# Designing a minibinder against a bacterial DUF3143 domain-containing protein

How does a binder cover a surface where oily and charged groups lie side by side? This site on a bacterial DUF3143 domain-containing protein mixes leucines, prolines and a tyrosine with arginines, acidic residues and loop backbone. Burying nonpolar groups is generally favorable, while polar groups need new partners when they lose their water.

Target sequence: MAALPPESTPLNQHSLPALEAWLQQLGAVRMDDTPCQWMLERSEWRALLLLEREDLKVIWHPGSLEAMVQCSLPYGLSRADVEAAIQAGP

Starting minibinder, 93 residues: GRAYINTYIENGEIKIPAHLYLDNEPDFLVFAEKDGVYVNIFSDNIPGEYLEFDFKEGITVDDVFDRLSEFLEDEEDKEDLLEFLEEIFDRLR

A model of the two together, with the target as the first chain:
């Protein structure tokens, strides 16, 4: 396991393997053969995490029949801010 | 280096997300579409950068390669980069 940069580090100042290690430490699982799609499960929701061209897109599926919620988190944000946004849920 | 290249269709448009992983040099997150190529540079030792290459401007694979190779020092990694980009452009054709 590679050590991660400090949590105040912007996502785009991580290597891609470091970002992938961070997602794994968060509990996300890579979907299929693509490194661009990750699924994070929590007791009350699931989140699809998409590495898109300018941002990390988060799509939350609540455990109920409520509508999906999404946000786009630019790669220039700190890892701490991105992690807090993901963990806050829909 | 190691490369992942995927191709899918979204709303009738081809999308090609791709990652190139290079040892001790920056990694490239590439997103290629009908209209252009979009590159994020991920590195733990240089500032991240975002580059857009618009096909309306007559951009070729060599133009993208010339620009991205500026971030690389190792000739083998530059060869890996060119091979990676050529595969992406082939999928767009």
């Amino acid at each position: 396991m590679a050590a991660l940069p400090p949590e105040s580090t912007p996502l785009n100042q991580h290597s891609l393997p470091a970002l992938e290690a961070w997602l794994q430490q968060l509990g996300a699982v890579r979907m299929d053969d693509t490194p661009c799609q990750w699924m994070l499960e929590r007791s009350e929701w699931r989140a699809l995490l998409l590495l898109e061209r300018e941002d990390l897109k988060v799509i939350w599926h609540p455990g109920s029949l409520e509508a999906m919620v999404q946000c786009s988190l630019p790669y220039g944000l700190s890892r701490a801010d991105v992690e807090a946004a993901i963990q806050a849920g829909p | 280096g190691r490369a992942y290249i995927n191709t899918y269709i979204e709303n009738g448009e081809i999308k090609i997300p791709a990652h190139l992983y290079l040892d001790n040099e920056p990694d490239f997150l590439v997103f290629a579409e009908k209209d252009g190529v979009y590159v994020n540079i991920f590195s733990d030792n240089i500032p991240g950068e975002y580059l857009e290459f618009d096909f309306k401007e007559g951009i070729t694979v060599d133009d993208v390669f010339d620009r991205l190779s500026e971030f690389l020092e190792d000739e083998e990694d530059k060869e890996d980069l060119l091979e990676f980009l050529e595969e992406i452009f082939d999928r767009l054709r």

The structures and binding outcomes described here all come from computational prediction, and none has been measured.

The binder meets the target mainly through side chains on its β-strands. Each step applies one or more substitutions to the running best, which at first is the starting design.

## Step 1: F42L

Q: What happens when F42L replaces an aromatic ring on binder strand 5 with a branched side chain?

A: Predicted affinity decreases sharply, and the substitution is dropped. Binder Phe42 nestles among target Leu11, Asn12, Ser15, Leu16, Leu19 and Tyr75, whereas the leucine variant cannot be placed reliably on the target. Hydrophobicity alone seems insufficient, so the ring's size and flat shape probably matter.

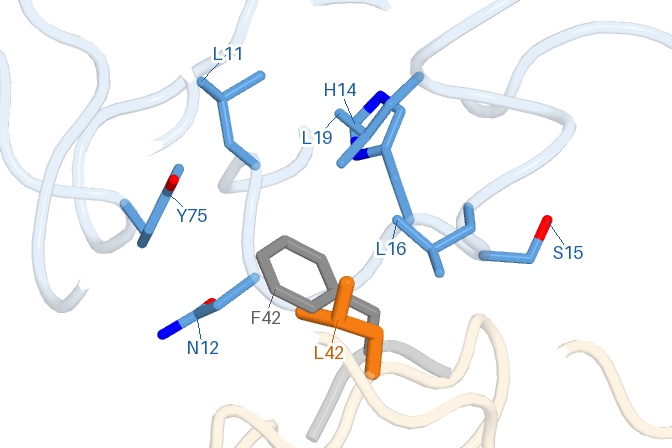
F42L is shown with the old side chain in gray, the new one in orange, and target residues including Leu11, Leu16, Leu19 and Tyr75 in blue. These views use one predicted model apiece and draw its polar contacts as dashes; some don't hold up in repeat predictions, and the text doesn't count them.

## Step 2: H19Y

Q: How does H19Y, which puts a larger ring on binder strand 3, fare?

A: The variant is a poorer predicted binder and is set aside. Binder His19 touches target Leu16, Pro35 and Cys36. Tyrosine keeps Pro35 and Cys36 but loses Leu16, as does binder Leu29. The bulkier ring may fit this patch awkwardly.

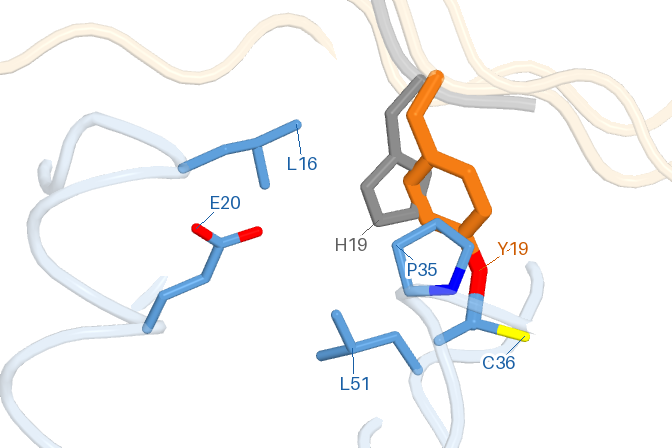
H19Y appears beside target Leu16, Pro35 and Cys36.

## Step 3: D27S and F42D

Q: What follows when D27S removes a charge from binder strand 4 and F42D adds one to strand 5?

A: The pair is predicted to diminish binding greatly, so the starting design stays. There, binder Asp27 rests against target Leu16 and hydrogen-bonds to its backbone. The variant has no trustworthy bound structure. A carboxylate in the largely nonpolar setting of binder Phe42 is probably costly, though either substitution could contribute.

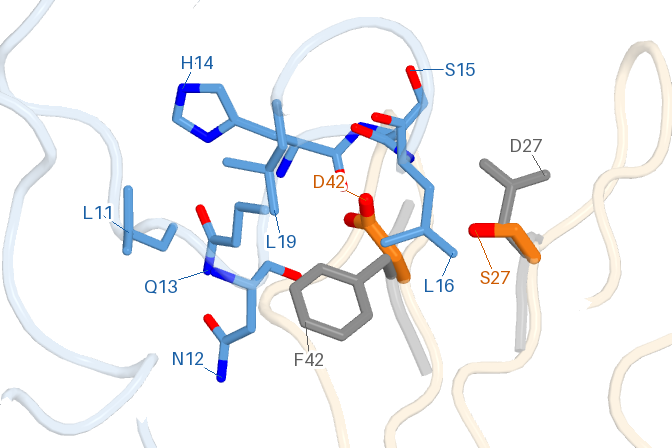
F42D and D27S are shown near target Leu11, Leu16 and Leu19, with the variant laid onto the earlier design's pose.

## Step 4: H19L

Q: What does H19L, an aliphatic replacement on binder strand 3, do?

A: Predicted affinity increases greatly, and this variant becomes the running best. The new leucine retains histidine's contacts with target Leu16 and Pro35, though not Cys36. Binder Leu29 shifts from target Leu16 to Tyr75, and binder Phe42 loses target Ser15. The gain plausibly reflects a better chemical match, with a compact hydrocarbon replacing a polar ring against leucine and proline.

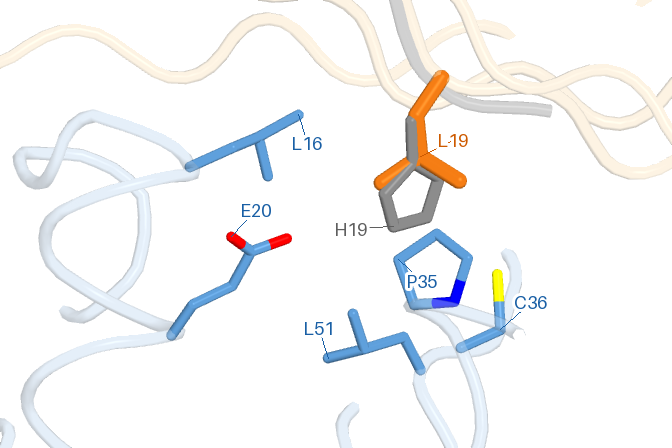
H19L is drawn with target Leu16, Pro35 and Cys36.

## Step 5: E33L and F42I

Q: How does the binder respond to E33L on strand 4 together with F42I on strand 5?

A: It becomes a much poorer predicted binder, and neither substitution is kept. Binder Glu33 forms a salt bridge with target Arg53, which leucine only grazes. Binder Ile42 reaches target Asn12, Ser15 and Leu16 but gives up the ring's contacts with Leu11, Leu19 and Tyr75. New contacts from the adjoining binder loop apparently cannot offset these losses.

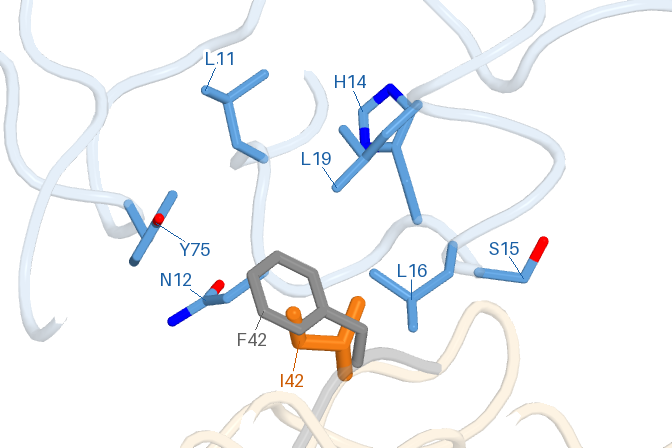
F42I is shown among target Leu11, Asn12, Leu16, Leu19 and Tyr75.

## Step 6: D27Q and F31G

Q: What is the effect of D27Q and F31G, both on binder strand 4?

A: A steep decrease in predicted affinity rules the pair out. In the running best, binder Asp27 bonds to the backbone of target Leu16, and binder Phe31 lies against target Glu52 and Arg53. The variant yields no dependable binding arrangement. Glycine removes the ring and may loosen the strand, but its effect is not isolated here.

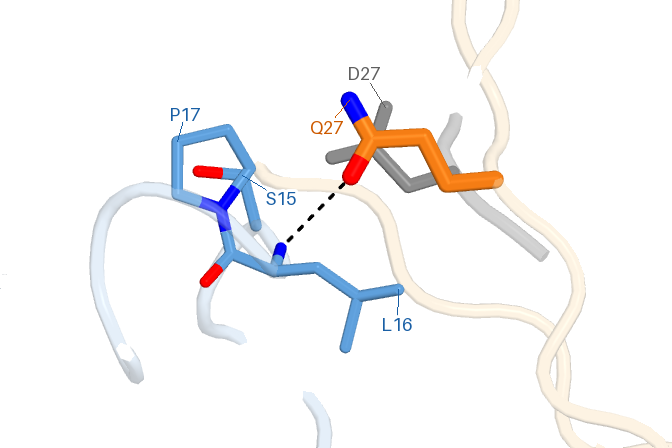
D27Q appears next to target Ser15, Leu16 and Pro17.

## Step 7: S43D and Y50I

Q: What comes of combining S43D in a binder loop with Y50I on strand 6?

A: The combination is predicted to diminish binding and is discarded. Binder residue 43 keeps its hydrogen bond to target His14, which involves only backbone atoms. Binder Tyr50 spans target Arg53 and Glu54, while isoleucine reaches only Glu54. The reduced coverage or the added negative charge could be responsible.

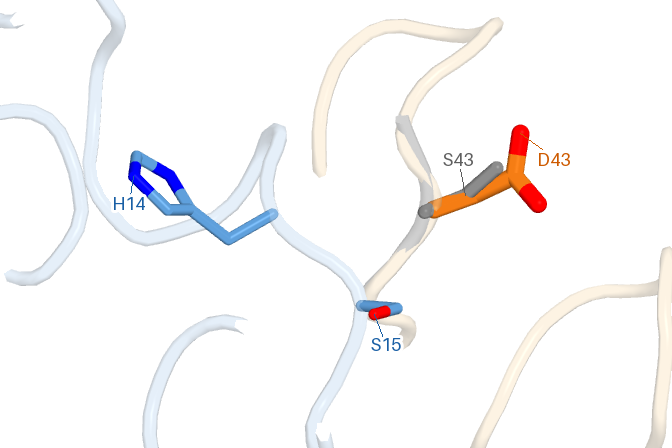
S43D is drawn beside target His14 and Ser15.

## Step 8: Y4R and E33D

Q: How do Y4R on binder strand 1 and E33D on strand 4 affect the design?

A: The result is a better predicted binder, so both join H19L in the running best. Binder Tyr4 contacts target Thr34 and Pro35, whereas arginine lies along Pro35 and Arg30, despite the like charge of the latter. The shorter acid at binder position 33 preserves the salt bridge to target Arg53.

Nearby, binder Asn6 gains a hydrogen bond to the backbone of target Asp33, and binder Pro17 meets target Pro35. A closer fit along this target loop may explain the gain, which belongs to the pair.

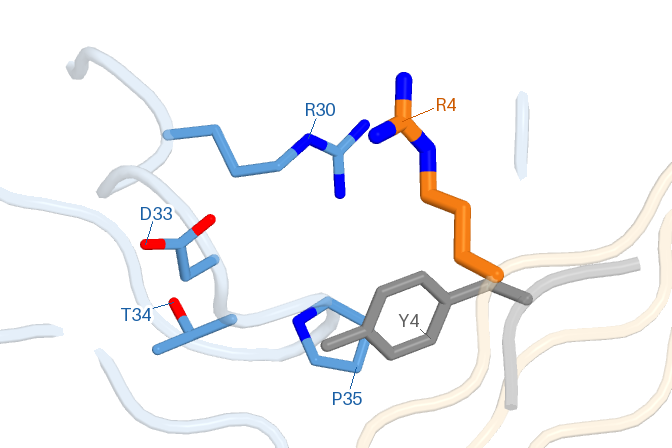
Y4R is shown with target Arg30, Asp33, Thr34 and Pro35.

## Step 9: D27L and F28A

Q: What happens when D27L and F28A alter neighboring residues on binder strand 4?

A: Predicted affinity decreases markedly, and the running best stands. Leucine loses the hydrogen bond from binder Asp27 to target Leu16 and scarcely reaches that residue. Binder position 28 only brushes Leu16 before and after. Binder Pro26 and Leu29 gain contact with Leu16, while binder Arg4 loses target Arg30 and Pro35, suggesting that the binder shifts on the site.

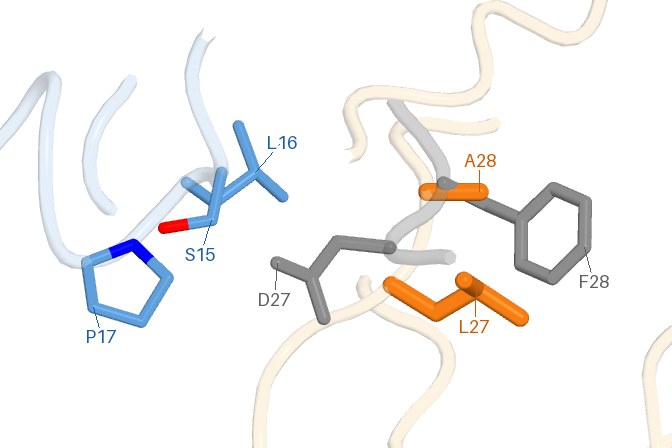
D27L and F28A appear near target Ser15, Leu16 and Pro17.

## Step 10: D27L and F42E

Q: What if D27L makes a binder strand 4 position nonpolar while F42E makes a strand 5 position acidic?

A: This is a far poorer predicted binder and is not carried forward. Its placement on the target is too uncertain to assign contacts. Leucine cannot supply the side-chain hydrogen bond of binder Asp27, and glutamate would bring charge to the target leucines around binder Phe42, so both plausibly hurt.

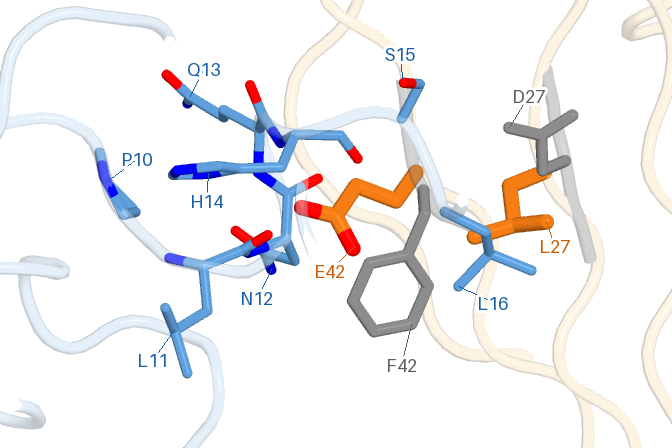
F42E and D27L are drawn near target Leu11, Asn12 and Leu16, with the variant superimposed on the earlier design's pose.

## Step 11: Y38Q and Y50E

Q: How does replacing tyrosines on binder strands 5 and 6, through Y38Q and Y50E, turn out?

A: Predicted affinity decreases, so both tyrosines stay. Binder Gln38 maintains contact with target Arg53 and adds a hydrogen bond to its backbone. Binder Glu50, however, loses Arg53 and sits close to the negative target Glu54. Repulsion and lost aromatic surface may outweigh the new bond.

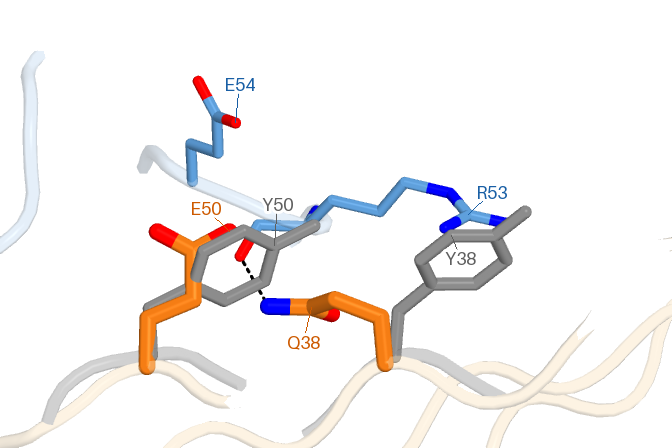
Y50E and Y38Q are shown with target Arg53 and Glu54.

## Step 12: L19Q

Q: What does L19Q, which puts an amide on binder strand 3, change?

A: It is predicted to diminish binding, and leucine is retained. In the running best, binder Leu19 touches target Leu16, Pro35 and Cys36. Glutamine keeps only Leu16, and binder Asn6 loses its bond to target Asp33. Together with the histidine and tyrosine results, this suggests a preference for a medium-sized, fully nonpolar side chain.

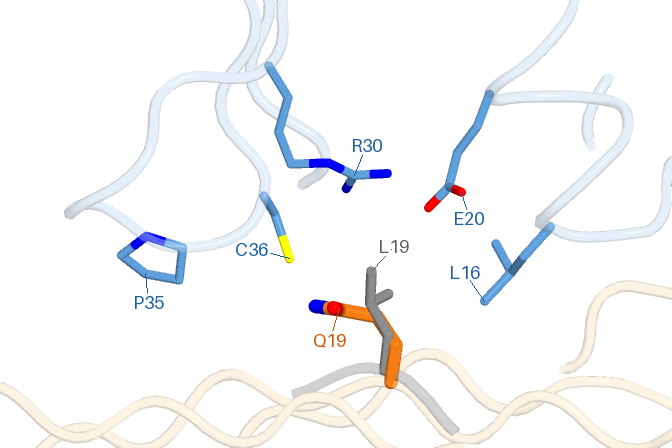
L19Q appears alongside target Leu16, Pro35 and Cys36.

## Step 13: D44E and Y50F

Q: What results from D44E in a binder loop plus Y50F on strand 6?

A: Predicted affinity is essentially unchanged, and so the running best stays as it is. Binder Asp44 skims target Gln13, His14 and Ser15, while the longer glutamate settles against Pro5 and His14. Binder Phe50 covers target Arg53 and Glu54 as tyrosine does, hinting that the hydroxyl is dispensable. Binder Lys15 also comes near the like-charged Arg53, so small effects may cancel.

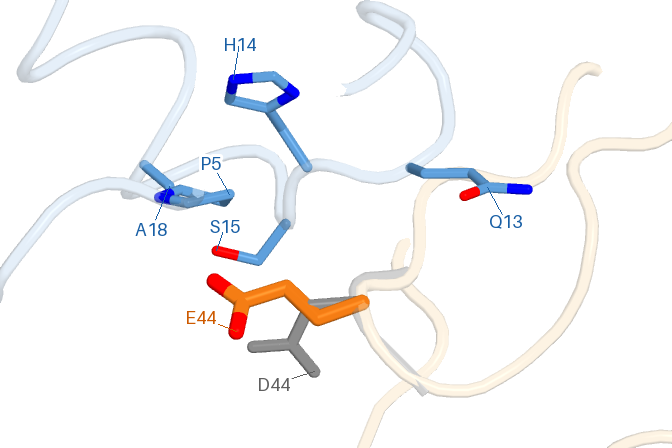
D44E is drawn with target Pro5, Gln13, His14 and Ser15.

## Step 14: R4T

Q: How does R4T, a short, uncharged replacement on binder strand 1, perform?

A: The variant is a poorer predicted binder, and arginine remains. Threonine keeps target Pro35 but loses target Arg30, removing both the contact and the like-charge pairing. Binder Pro17 also loses target Pro35, and binder Leu19 loses target Cys36. Arginine's reach appears to be worth more than any repulsion costs.

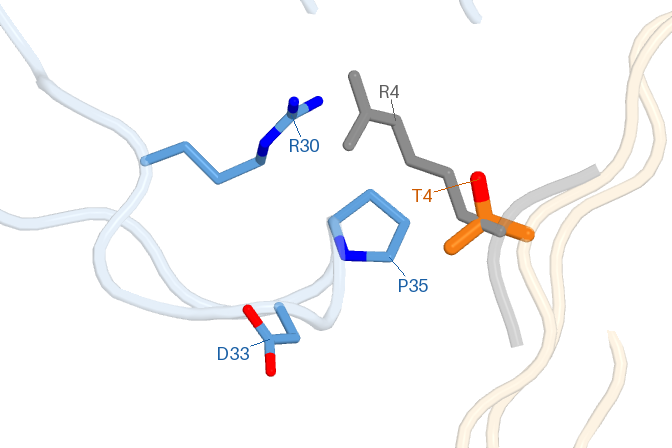
R4T is shown near target Arg30, Asp33 and Pro35.

## Step 15: E25L and Y38L

Q: What happens when E25L and Y38L place leucines in a binder loop and on strand 5?

A: Together they decrease predicted affinity, and neither is adopted. Binder Leu25 leans on target Ser15, which the glutamate hardly reaches. Binder Leu38 still meets target Arg53, but binder Tyr50 no longer does. Reduced aromatic cover around that arginine is a possible cause, although E25L may contribute.

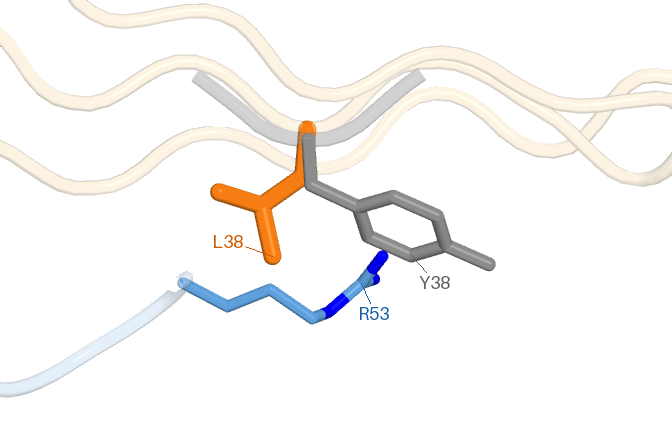
Y38L appears beside target Arg53.

## Step 16: D27Q

Q: What does D27Q on binder strand 4 do by itself?

A: It is predicted to diminish binding severely, so aspartate is kept. Both side chains touch target Leu16 and hydrogen-bond to its backbone, so the contacts do not explain the result. One possibility is that a short, negative side chain better suits the backbone NH groups at the start of a helix.

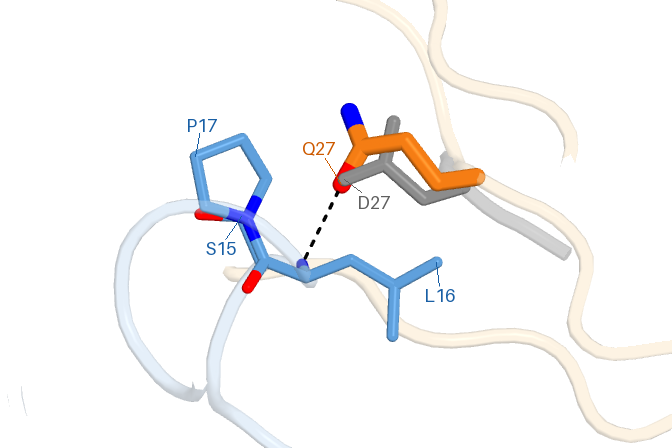
D27Q is shown against target Ser15, Leu16 and Pro17.

## The best design

The overall best is the design from step 8, carrying Y4R, H19L and E33D. It is a far better predicted binder than the starting design, and its interface is modelled with confidence.

Final sequence: GRARINTYIENGEIKIPALLYLDNEPDFLVFADKDGVYVNIFSDNIPGEYLEFDFKEGITVDDVFDRLSEFLEDEEDKEDLLEFLEEIFDRLR

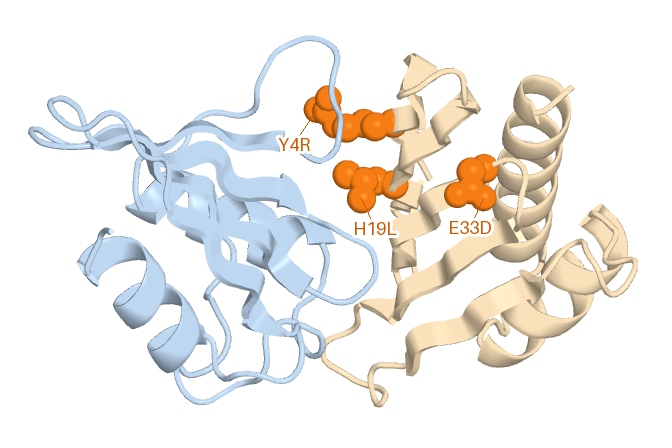
The whole final complex is shown with the target in pale blue, the binder in pale orange, and side chains that differ from the start as orange spheres.

## What this target wants from a binder

Around target Leu16, the predictions favor phenylalanine at binder position 42, aspartate at 27 and leucine at 19. These supply a ring for the largely nonpolar patch, a short acid for the backbone, and a compact hydrophobe reaching target Pro35. Each preference is supported by a substitution tested alone, as is that for arginine over threonine at binder position 4.

Around target Arg53 and Glu54, the predictions favor an acid at binder position 33 and aromatic rings at 38 and 50, although this evidence comes from paired substitutions. Binder Tyr21, Asn40 and the backbone of Ser43 add hydrogen bonds whose value is not tested separately.

The predictions argue against aliphatic or acidic residues at binder position 42, neutral replacements at 27, polar or bulky side chains at 19, and an added acid facing target Glu54. Even modest-looking changes such as F42L and D27Q carry a large cost in predicted affinity.